# Mutating a minibinder against a Rab-5C-like protein

The target is Ras-related protein Rab-5C-like isoform X1 from Sophophora.

Target sequence: MVAPGYEVIILGNSSVGKSSLLSCYVNGKIPEESQPTVGVEFLVKTIAEPEINAKLKIWDTAGQKRFRDILRKNYTNFPGALLVYDIHNRDSYDAVQEWTLELTARKVIPRIVIALVGHQADVLEDRVVATEEAERFAKRNGLIFWETSSVTNLNVNRCFMDVAIGIRNARICSCFEALLHKKQSNWYL

Starting binder: MTEEEIEAMSTYDLKATLNELQQKLLASMESFLENGPPSPEEMRDFMETMADIAGVSMELEEREAAQ

The two are predicted to dock like this:
């Protein structure tokens, strides 16, 4: 059976460690020299777990607002998104909250699967975004929520796996709704 | 799948079976959308797949709640 391919986008302010999170997930290690992402690029990771078999194409944006705005306006091209903030940086959290509300206000079918990702969780001091605060926001908005660390590999694999499972489930729901629509037009279902 | 068969499976195998059933369900729905309504045999198989998904999902939820 050929693994289905899912395209996901990863968004976050330039300083949150978005590229390190990606490198940790895809390559198993943090890049030796950490540089801000320039332009838009993608990485591919195959998930072969009992719960899900999928190939993720993960689009990483530059930290530049213009590129994020272009990608955001084409949300229907991405069944999934990871919105990454730094738990030590309130501005980064405010940005992902704004993006979440914008994405969830759209009536797109299938509904885009969103993971709210509180990154840099290995650093315990100077946290400014409480776990419980983000969990409540995620629950209210139907988001997947994880706190992650590239340094300790905390929840990185689980986060991407949950997004892939969510995308499959959203596609199933979308197909079922489309079949019900056809039934109304002239099917005997 | 019978309730007895489901209860006898490992959690790992239940998860793998659920994944396979969901992929089968999706493929069937995509075929119906592209090629027209299912035959009576295809409808029966589709309904059996849905029932198996429900049974396996229920067992997995029960095991998770017991943890």
């Amino acid at each position: 059976m050929v693994a289905p391919g899912y395209e996901v986008i990863i968004l976050g302010n330039s300083s949150v460690g978005k590229s390190s999170l990606l490198s940790c997930y895809v390559n198993g290690k943090i890049p030796e020299e950490s540089q801000p992402t320039v332009g838009v690029e993608f990485l591919v990771k195959t998930i072969a777990e009992p719960e899900i078999n999928a190939k993720l194409k993960i689009w990483d944006t530059a930290g530049q607002k213009r590129f994020r705005d272009i990608l955001r306006k084409n949300y229907t091209n991405f069944p999934g998104a990871l919105l990454v903030y730094d738990i030590h940086n309130r501005d980064s959290y405010d940005a992902v909250q704004e993006w979440t509300l914008e994405l969830t206000a759209r009536k797109v079918i299938p509904r885009i699967v969103i993971a709210l990702v509180g990154h840099q969780a290995d650093v315990l001091e100077d946290r400014v975004v409480a776990t419980e605060e983000a969990e409540r926001f995620a629950k209210r908005n139907g988001l997947i929520f994880w706190e992650t660390s590239s340094v300790t590999n905390l929840n990185v694999n689980r986060c991407f796996m949950d997004v892939a499972i969510g995308i499959r489930n959203a596609r199933i729901c979308s197909c079922f709704e489309a079949l019900l629509h056809k039934k109304q037009s002239n099917w005997y279902l | 799948m019978t309730e007895e068969e489901i209860e006898a499976m490992s959690t790992y195998d239940l998860k793998a079976t659920l994944n396979e059933l969901q992929q089968k369900l999706l493929a069937s729905m995509e075929s119906f959308l592209e090629n027209g309504p299912p035959s009576p045999e295809e409808m029966r198989d589709f309904m059996e797949t849905m029932a198996d998904i429900a049974g396996v999902s229920m067992e997995l939820e029960e095991r998770e709640a017991a943890q």

All structures here are computed, and every effect on binding is an estimate that no experiment has tested.

## Lysine in place of Leu25

Does lysine in place of the binder's Leu25 give better affinity than the reference, the best design so far?

Prediction: No, much poorer affinity. Leu25, in helix 2, only grazes the target's Ile172, yet the mutant has no reliable docked position. A charge may be poorly tolerated beside this nonpolar surface.

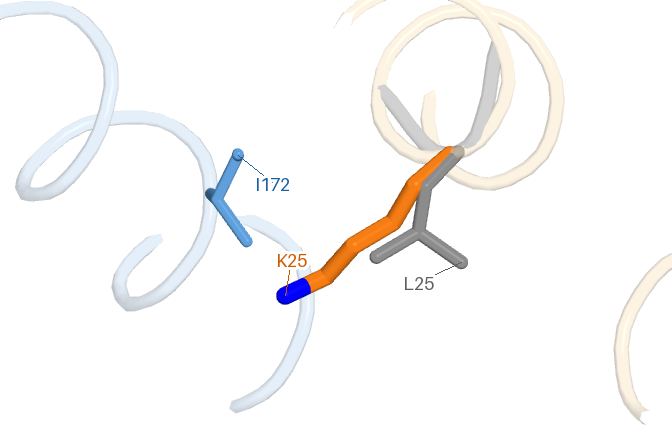
Lys25 overlaid on the earlier pose near target Ile172, with the old side chain gray, the new one orange and target residues blue. Each close-up shows one of several predicted models, with close polar atoms joined by dashes; only those that persist from model to model count as bonds in the text.

## Leucine in place of Ala16, lysine in place of Leu26

True or false: leucine in place of Ala16 plus lysine in place of Leu26 strengthens binding.

Prediction: False; binding gets far weaker. In the reference, Ala16 touches the target's Pro50, and Leu26 lies against its Arg171, Ile172 and Cys175. The mutant cannot be placed confidently. Lysine beside positive Arg171 is a plausible cause, though neither mutation is tested alone.

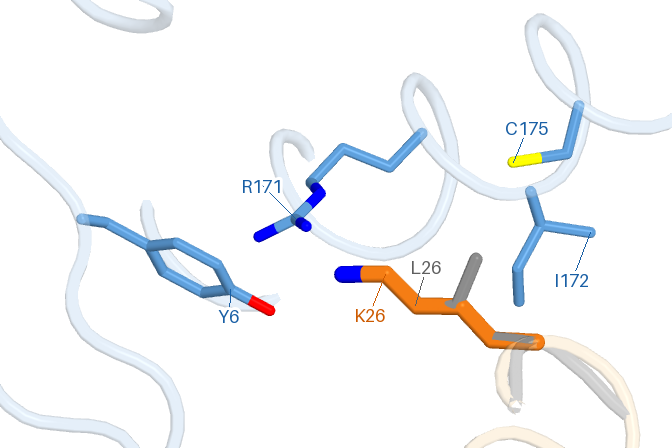
Lys26 overlaid on the earlier pose near target Arg171, Ile172 and Cys175.

## Isoleucine in place of Ala16, tyrosine in place of Met29

Is my colleague right that isoleucine in place of Ala16 with tyrosine in place of Met29 binds more poorly?

Prediction: Yes, your colleague is right. Ile16 still meets the target's Pro50. Met29 nestles among target Ile172, Cys175, Phe176 and Leu179, whereas Tyr29 reaches Cys175, Ala178 and Trp187 in a shifted pose. The ring may be too bulky for the original site.

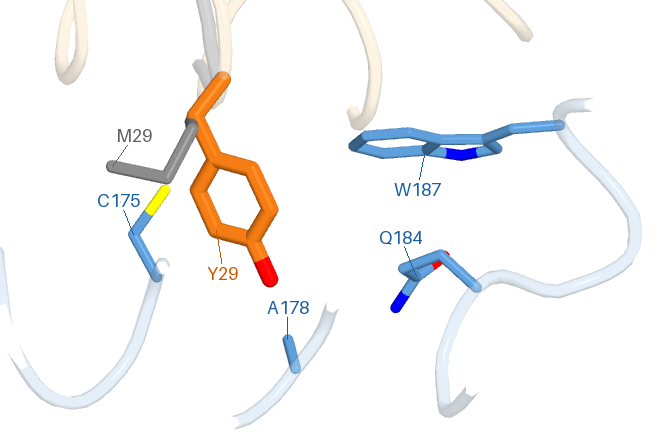
Tyr29 near target Cys175, Ala178 and Trp187, with the old binder overlaid on the new pose.

## Arginine in place of Ala16, lysine in place of Glu61

Does arginine in place of Ala16 with lysine in place of Glu61 make a weaker binder?

Prediction: No, a stronger one. Arg16 rests on the target's Pro50, as alanine does, and position 61, in helix 3, makes no lasting target contact either way. Added positive charge might complement the target's Glu51, but the contacts do not establish this. Both mutations enter the reference.

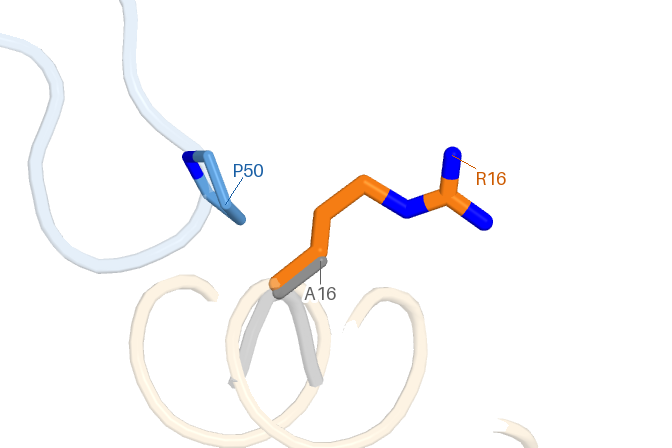
Arginine in place of Ala16 beside target Pro50.

## Alanine in place of Gly36

Would you expect alanine in place of Gly36 to destabilise the complex?

Prediction: No, stability likely stays about the same. Neither residue at this binder loop position steadily touches the target, although nearby Leu33 loses contact with target Lys182. The reference keeps glycine.

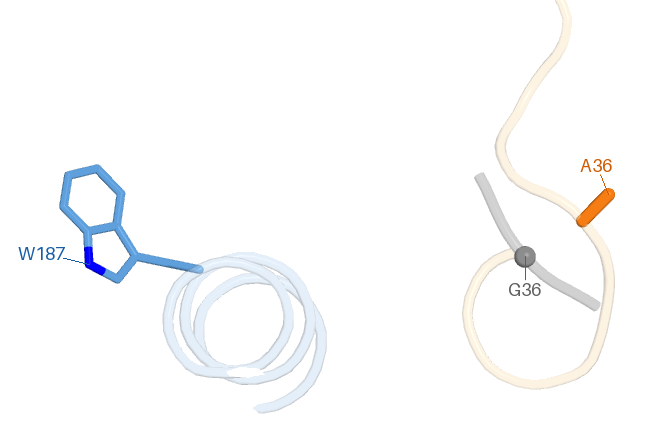
Alanine in place of Gly36, shown with target Trp187.

## Alanine in place of Asn19

Would alanine in place of Asn19 strengthen the binder's grip?

Prediction: No, it weakens the grip. Asn19, in helix 2, touches the target's Glu51 and Ile52 and hydrogen-bonds to its Arg168. Alanine retains only the Glu51 contact, suggesting that the amide's reach and hydrogen bond matter.

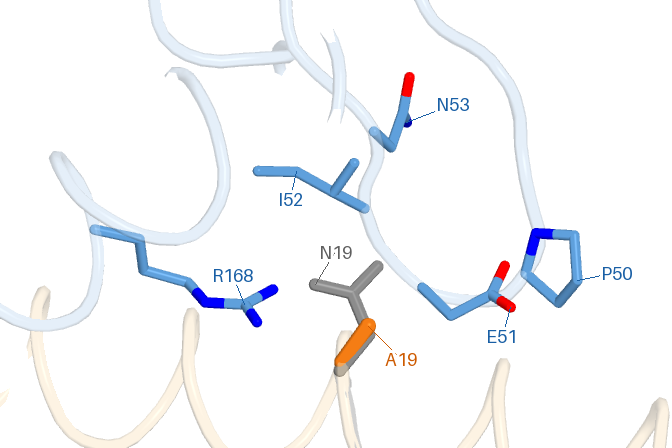
Alanine in place of Asn19 near target Glu51, Ile52 and Arg168.

## Glutamate in place of Leu33

Does glutamate in place of Leu33 give better affinity than the reference?

Prediction: No, far poorer affinity. Leu33, late in helix 2, covers the target's Cys175, Ala178, Leu179 and Lys182. With glutamate, no dependable binding mode emerges. Burying a carboxylate on this largely greasy patch probably costs more than Lys182 can repay.

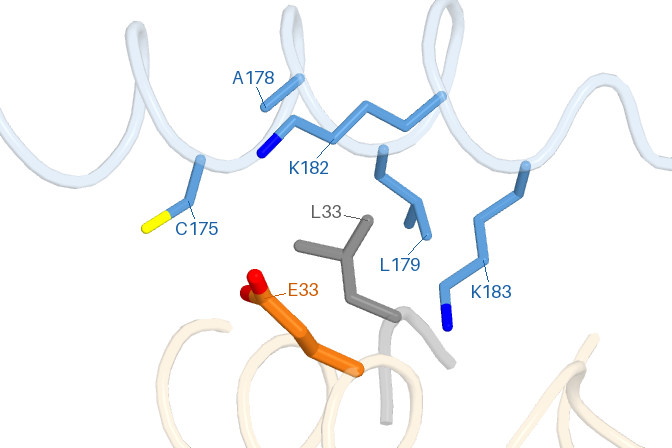
Glutamate in place of Leu33 near target Cys175, Ala178, Leu179 and Lys182.

## Glutamine in place of Leu25, asparagine in place of Glu30

True or false: glutamine in place of Leu25 plus asparagine in place of Glu30 strengthens binding.

Prediction: False; binding weakens sharply. The docking becomes uncertain. Position 25 again turns polar, and neutral asparagine cannot reproduce Glu30's salt bridge to the target's Arg171. Either change could be responsible.

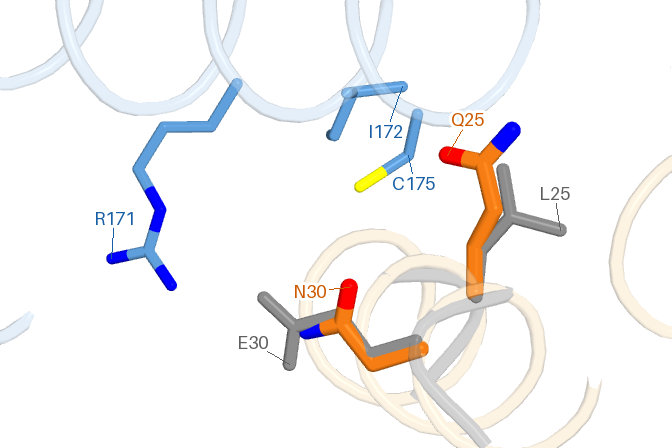
Gln25 and Asn30 overlaid on the earlier pose near target Arg171, Ile172 and Cys175.

## Tyrosine in place of Leu33, glutamate in place of Pro38

My colleague expects poorer binding with tyrosine in place of Leu33 and glutamate in place of Pro38. Do you agree?

Prediction: Yes, much poorer. The model finds no convincing placement. Tyrosine may crowd the patch that leucine fits, while glutamate replaces a nonpolar loop residue lying against the target's Trp187.

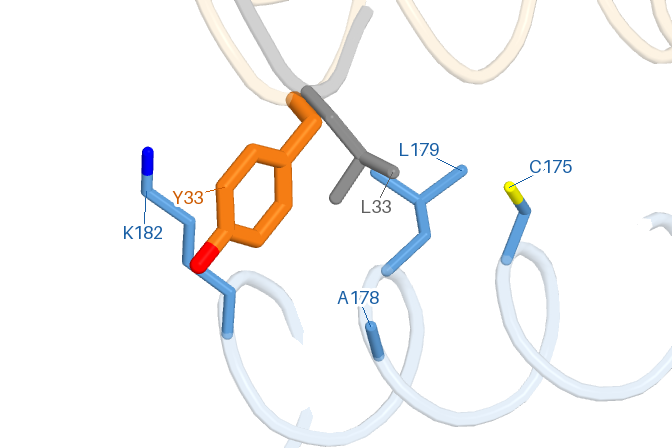
Tyrosine in place of Leu33 near target Cys175, Ala178, Leu179 and Lys182.

## Histidine in place of Tyr12, serine in place of Gly36

Does histidine in place of Tyr12 with serine in place of Gly36 make a weaker binder?

Prediction: Yes, weaker. His12, early in helix 2, keeps tyrosine's contact with the target's Pro50, and Ser36 stays clear of the target. Binder Leu33 loses target Lys182, while binder Phe32 gains a backbone hydrogen bond to it. These contacts leave the decline unexplained.

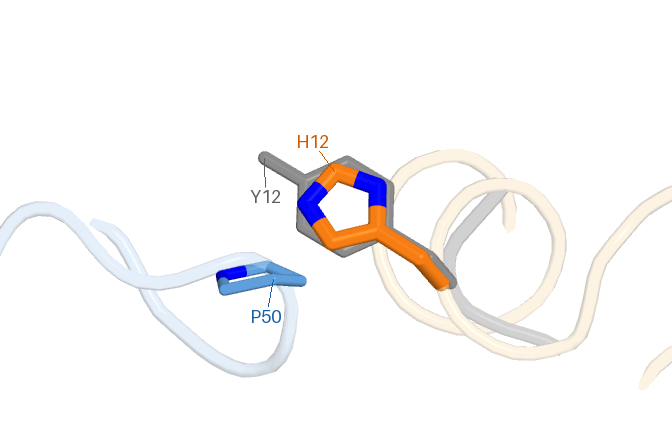
Histidine in place of Tyr12 beside target Pro50.

## Tryptophan in place of Tyr12 and Pro38

Would you expect tryptophan in place of both Tyr12 and Pro38 to destabilise the complex?

Prediction: Yes, likely by a wide margin. Trp12 still meets the target's Pro50, but Trp38 lacks proline's contact with target Trp187, and binder Pro37 loses it too. The loop may need proline's rigidity, though Trp12 could also contribute.

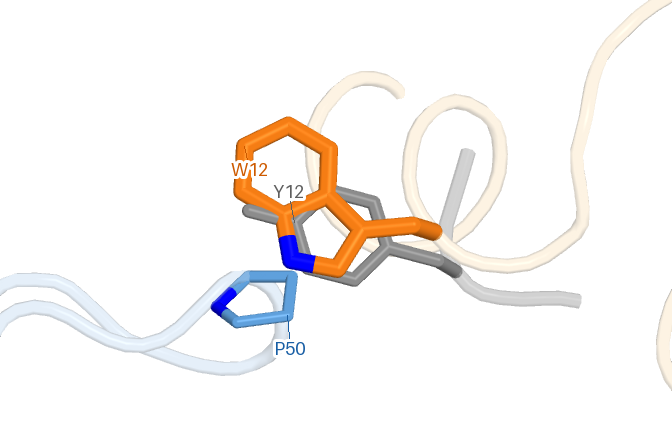
Tryptophan in place of Tyr12 beside target Pro50.

## Serine in place of Arg16, glutamine in place of Pro37

Would serine in place of Arg16 with glutamine in place of Pro37 strengthen the grip?

Prediction: No, it weakens the grip. Ser16 still touches the target's Pro50. Pro37 sits against target Trp187 and Tyr188, whereas Gln37 only brushes Trp187. Proline rings stack well on aromatics, so that loss may matter, as may removing arginine's charge.

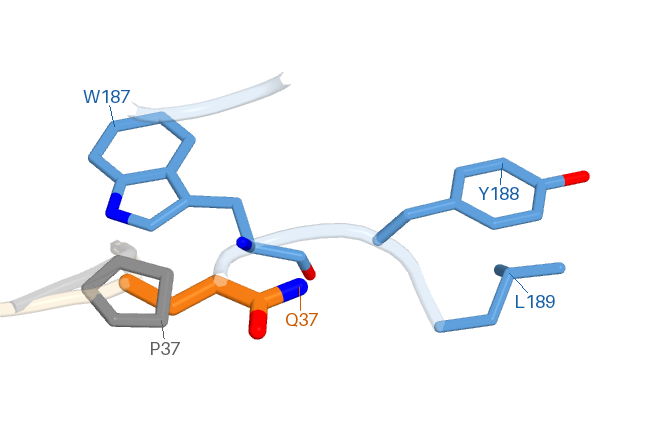
Glutamine in place of Pro37 near target Trp187 and Tyr188.

## Isoleucine in place of Leu26, phenylalanine in place of Pro38

Does isoleucine in place of Leu26 with phenylalanine in place of Pro38 improve affinity?

Prediction: No, affinity is poorer. Ile26 keeps the target's Arg171 and Ile172 but loses Cys175, as does binder Leu33. Phe38 keeps target Trp187, adds Tyr188 and forms backbone hydrogen bonds with Trp187 and Leu189. These gains apparently fail to offset looser helix packing.

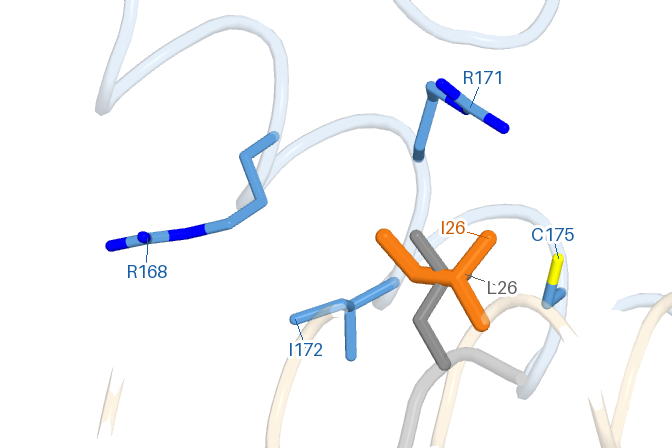
Isoleucine in place of Leu26 near target Arg171, Ile172 and Cys175.

## Methionine in place of Leu33

True or false: methionine in place of Leu33 strengthens binding.

Prediction: False; binding gets weaker. Met33 still covers the target's Cys175, Ala178 and Leu179, and meets Lys182 through a backbone hydrogen bond instead of packing. Nonpolar character alone seems insufficient; leucine's branched, less flexible shape may fit better.

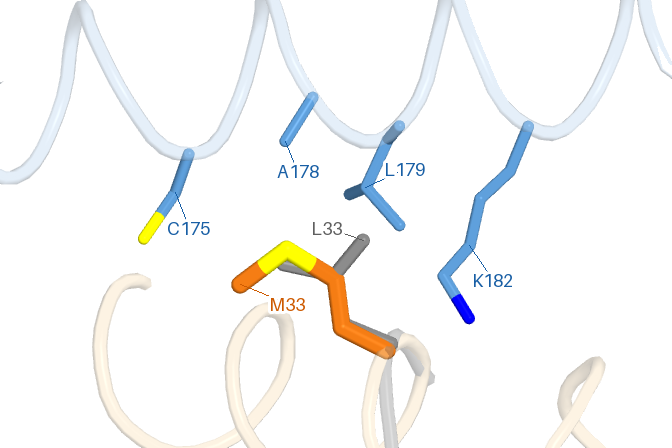
Methionine in place of Leu33 near target Cys175, Ala178, Leu179 and Lys182.

## Arginine in place of Glu3, leucine in place of Met29

Is it true, as my colleague thinks, that arginine in place of Glu3 with leucine in place of Met29 binds more poorly?

Prediction: No, it binds more strongly. Position 3, in helix 1, has no stable target contact before or after. Leu29 keeps the target's Cys175, Phe176 and Leu179 but leaves Ile172, which binder Leu25 now engages. Binder Phe46 reaches Phe176, while Leu26 loses Cys175. This repacking may help, as may the charge reversal. The reference takes both mutations.

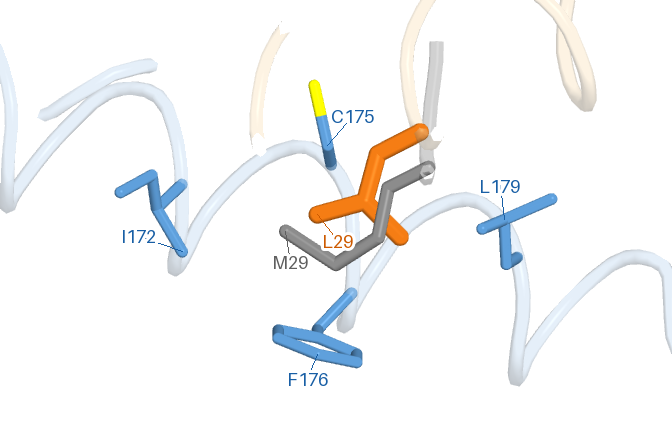
Leucine in place of Met29 among target Ile172, Cys175, Phe176 and Leu179.

## Aspartate in place of Asn19

Does aspartate in place of Asn19 make a weaker binder?

Prediction: Yes, weaker. Asp19 retains the target's Glu51 and Ile52, forms a salt bridge with Arg168 where asparagine makes a hydrogen bond, and bonds to the backbone of Asn53. The cost of stripping water from a charge beside negative Glu51 may outweigh those gains.

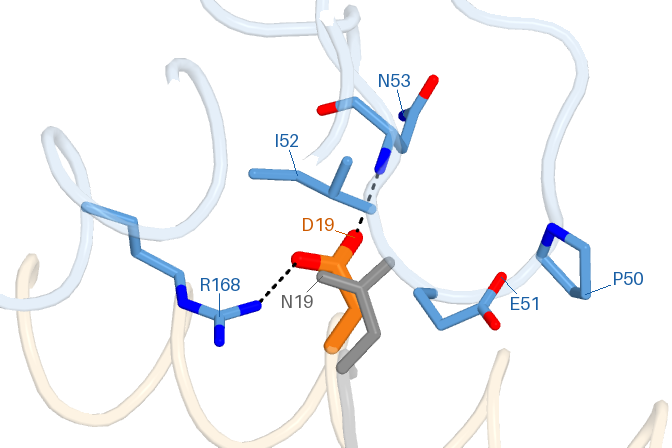
Aspartate in place of Asn19 near target Glu51, Ile52, Asn53 and Arg168.

## Methionine in place of Asn19, lysine in place of Leu33

Would you expect methionine in place of Asn19 with lysine in place of Leu33 to destabilise the complex?

Prediction: Yes, probably severely. No trustworthy arrangement emerges. Methionine lacks the amide that bonds to the target's Arg168, and lysine brings a positive charge to the nonpolar patch beside target Lys182. Both could hurt.

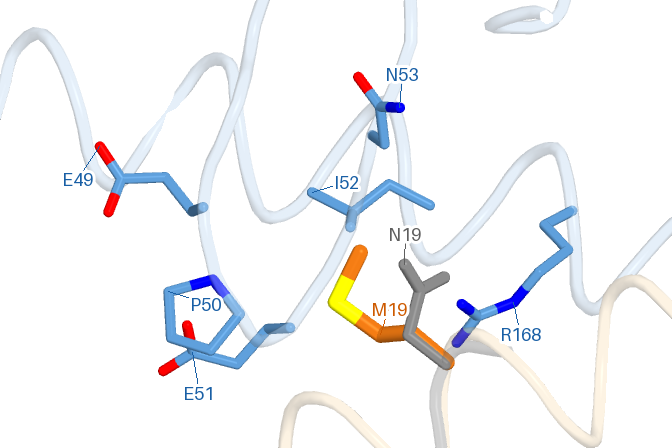
Met19 overlaid on the earlier pose near target Glu51, Ile52 and Arg168.

## Leucine in place of Gln22

Would leucine in place of Gln22 strengthen the grip?

Prediction: Yes, it strengthens binding. Gln22, in helix 2, touches and hydrogen-bonds to the target's Arg168. Leucine gives up that bond but lies against both Arg168 and Ile172, plausibly extending the hydrophobic face. Binder Arg16 also gains a backbone hydrogen bond with target Pro50, and binder Gln23 meets Arg168. This design becomes the reference.

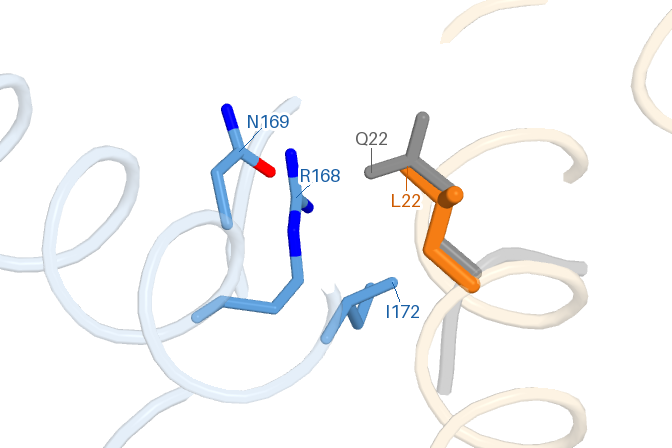
Leucine in place of Gln22 near target Arg168 and Ile172.

## What the target wants from a binder

The best design carries Arg3, Arg16, Leu22, Leu29 and Lys61. It has a confidently modeled interface and is predicted to bind far better than the starting binder.

Its sequence: MTREEIEAMSTYDLKRTLNELLQKLLASLESFLENGPPSPEEMRDFMETMADIAGVSMELKEREAAQ

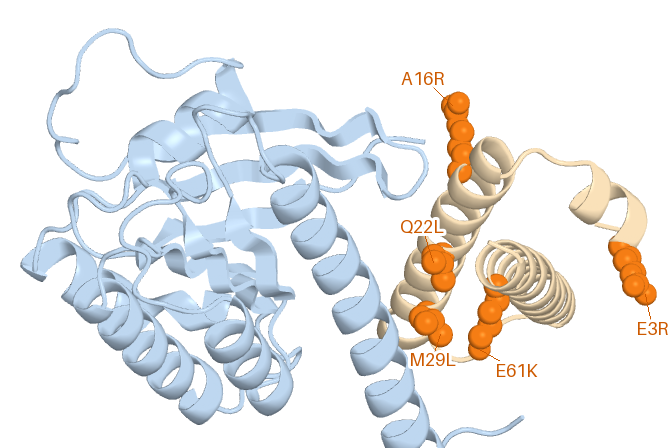
The final complex, with the target pale blue, the binder pale orange and side chains that differ from the start as orange spheres.

The predictions favor a stripe of leucines at binder positions 22, 25, 26, 29 and 33, facing the target helix from Arg168 to Lys182. Position 33 is selective, with even methionine faring worse. At position 19 they favor neutral asparagine, hydrogen-bonded to target Arg168.

At one end, binder Tyr12, Lys15 and Arg16 meet the target's Pro50, with Lys15 forming a salt bridge to Glu51. At the other, binder Pro37 rests on target Trp187. Keeping Tyr12, Pro37 and Pro38 looks prudent, although their replacements, like the favored Arg3, Arg16, Leu29 and Lys61, are tested only in pairs.

The predictions argue against charged, polar or bulky aromatic side chains in the leucine stripe, and against assuming that an added salt bridge or hydrogen bond will improve binding.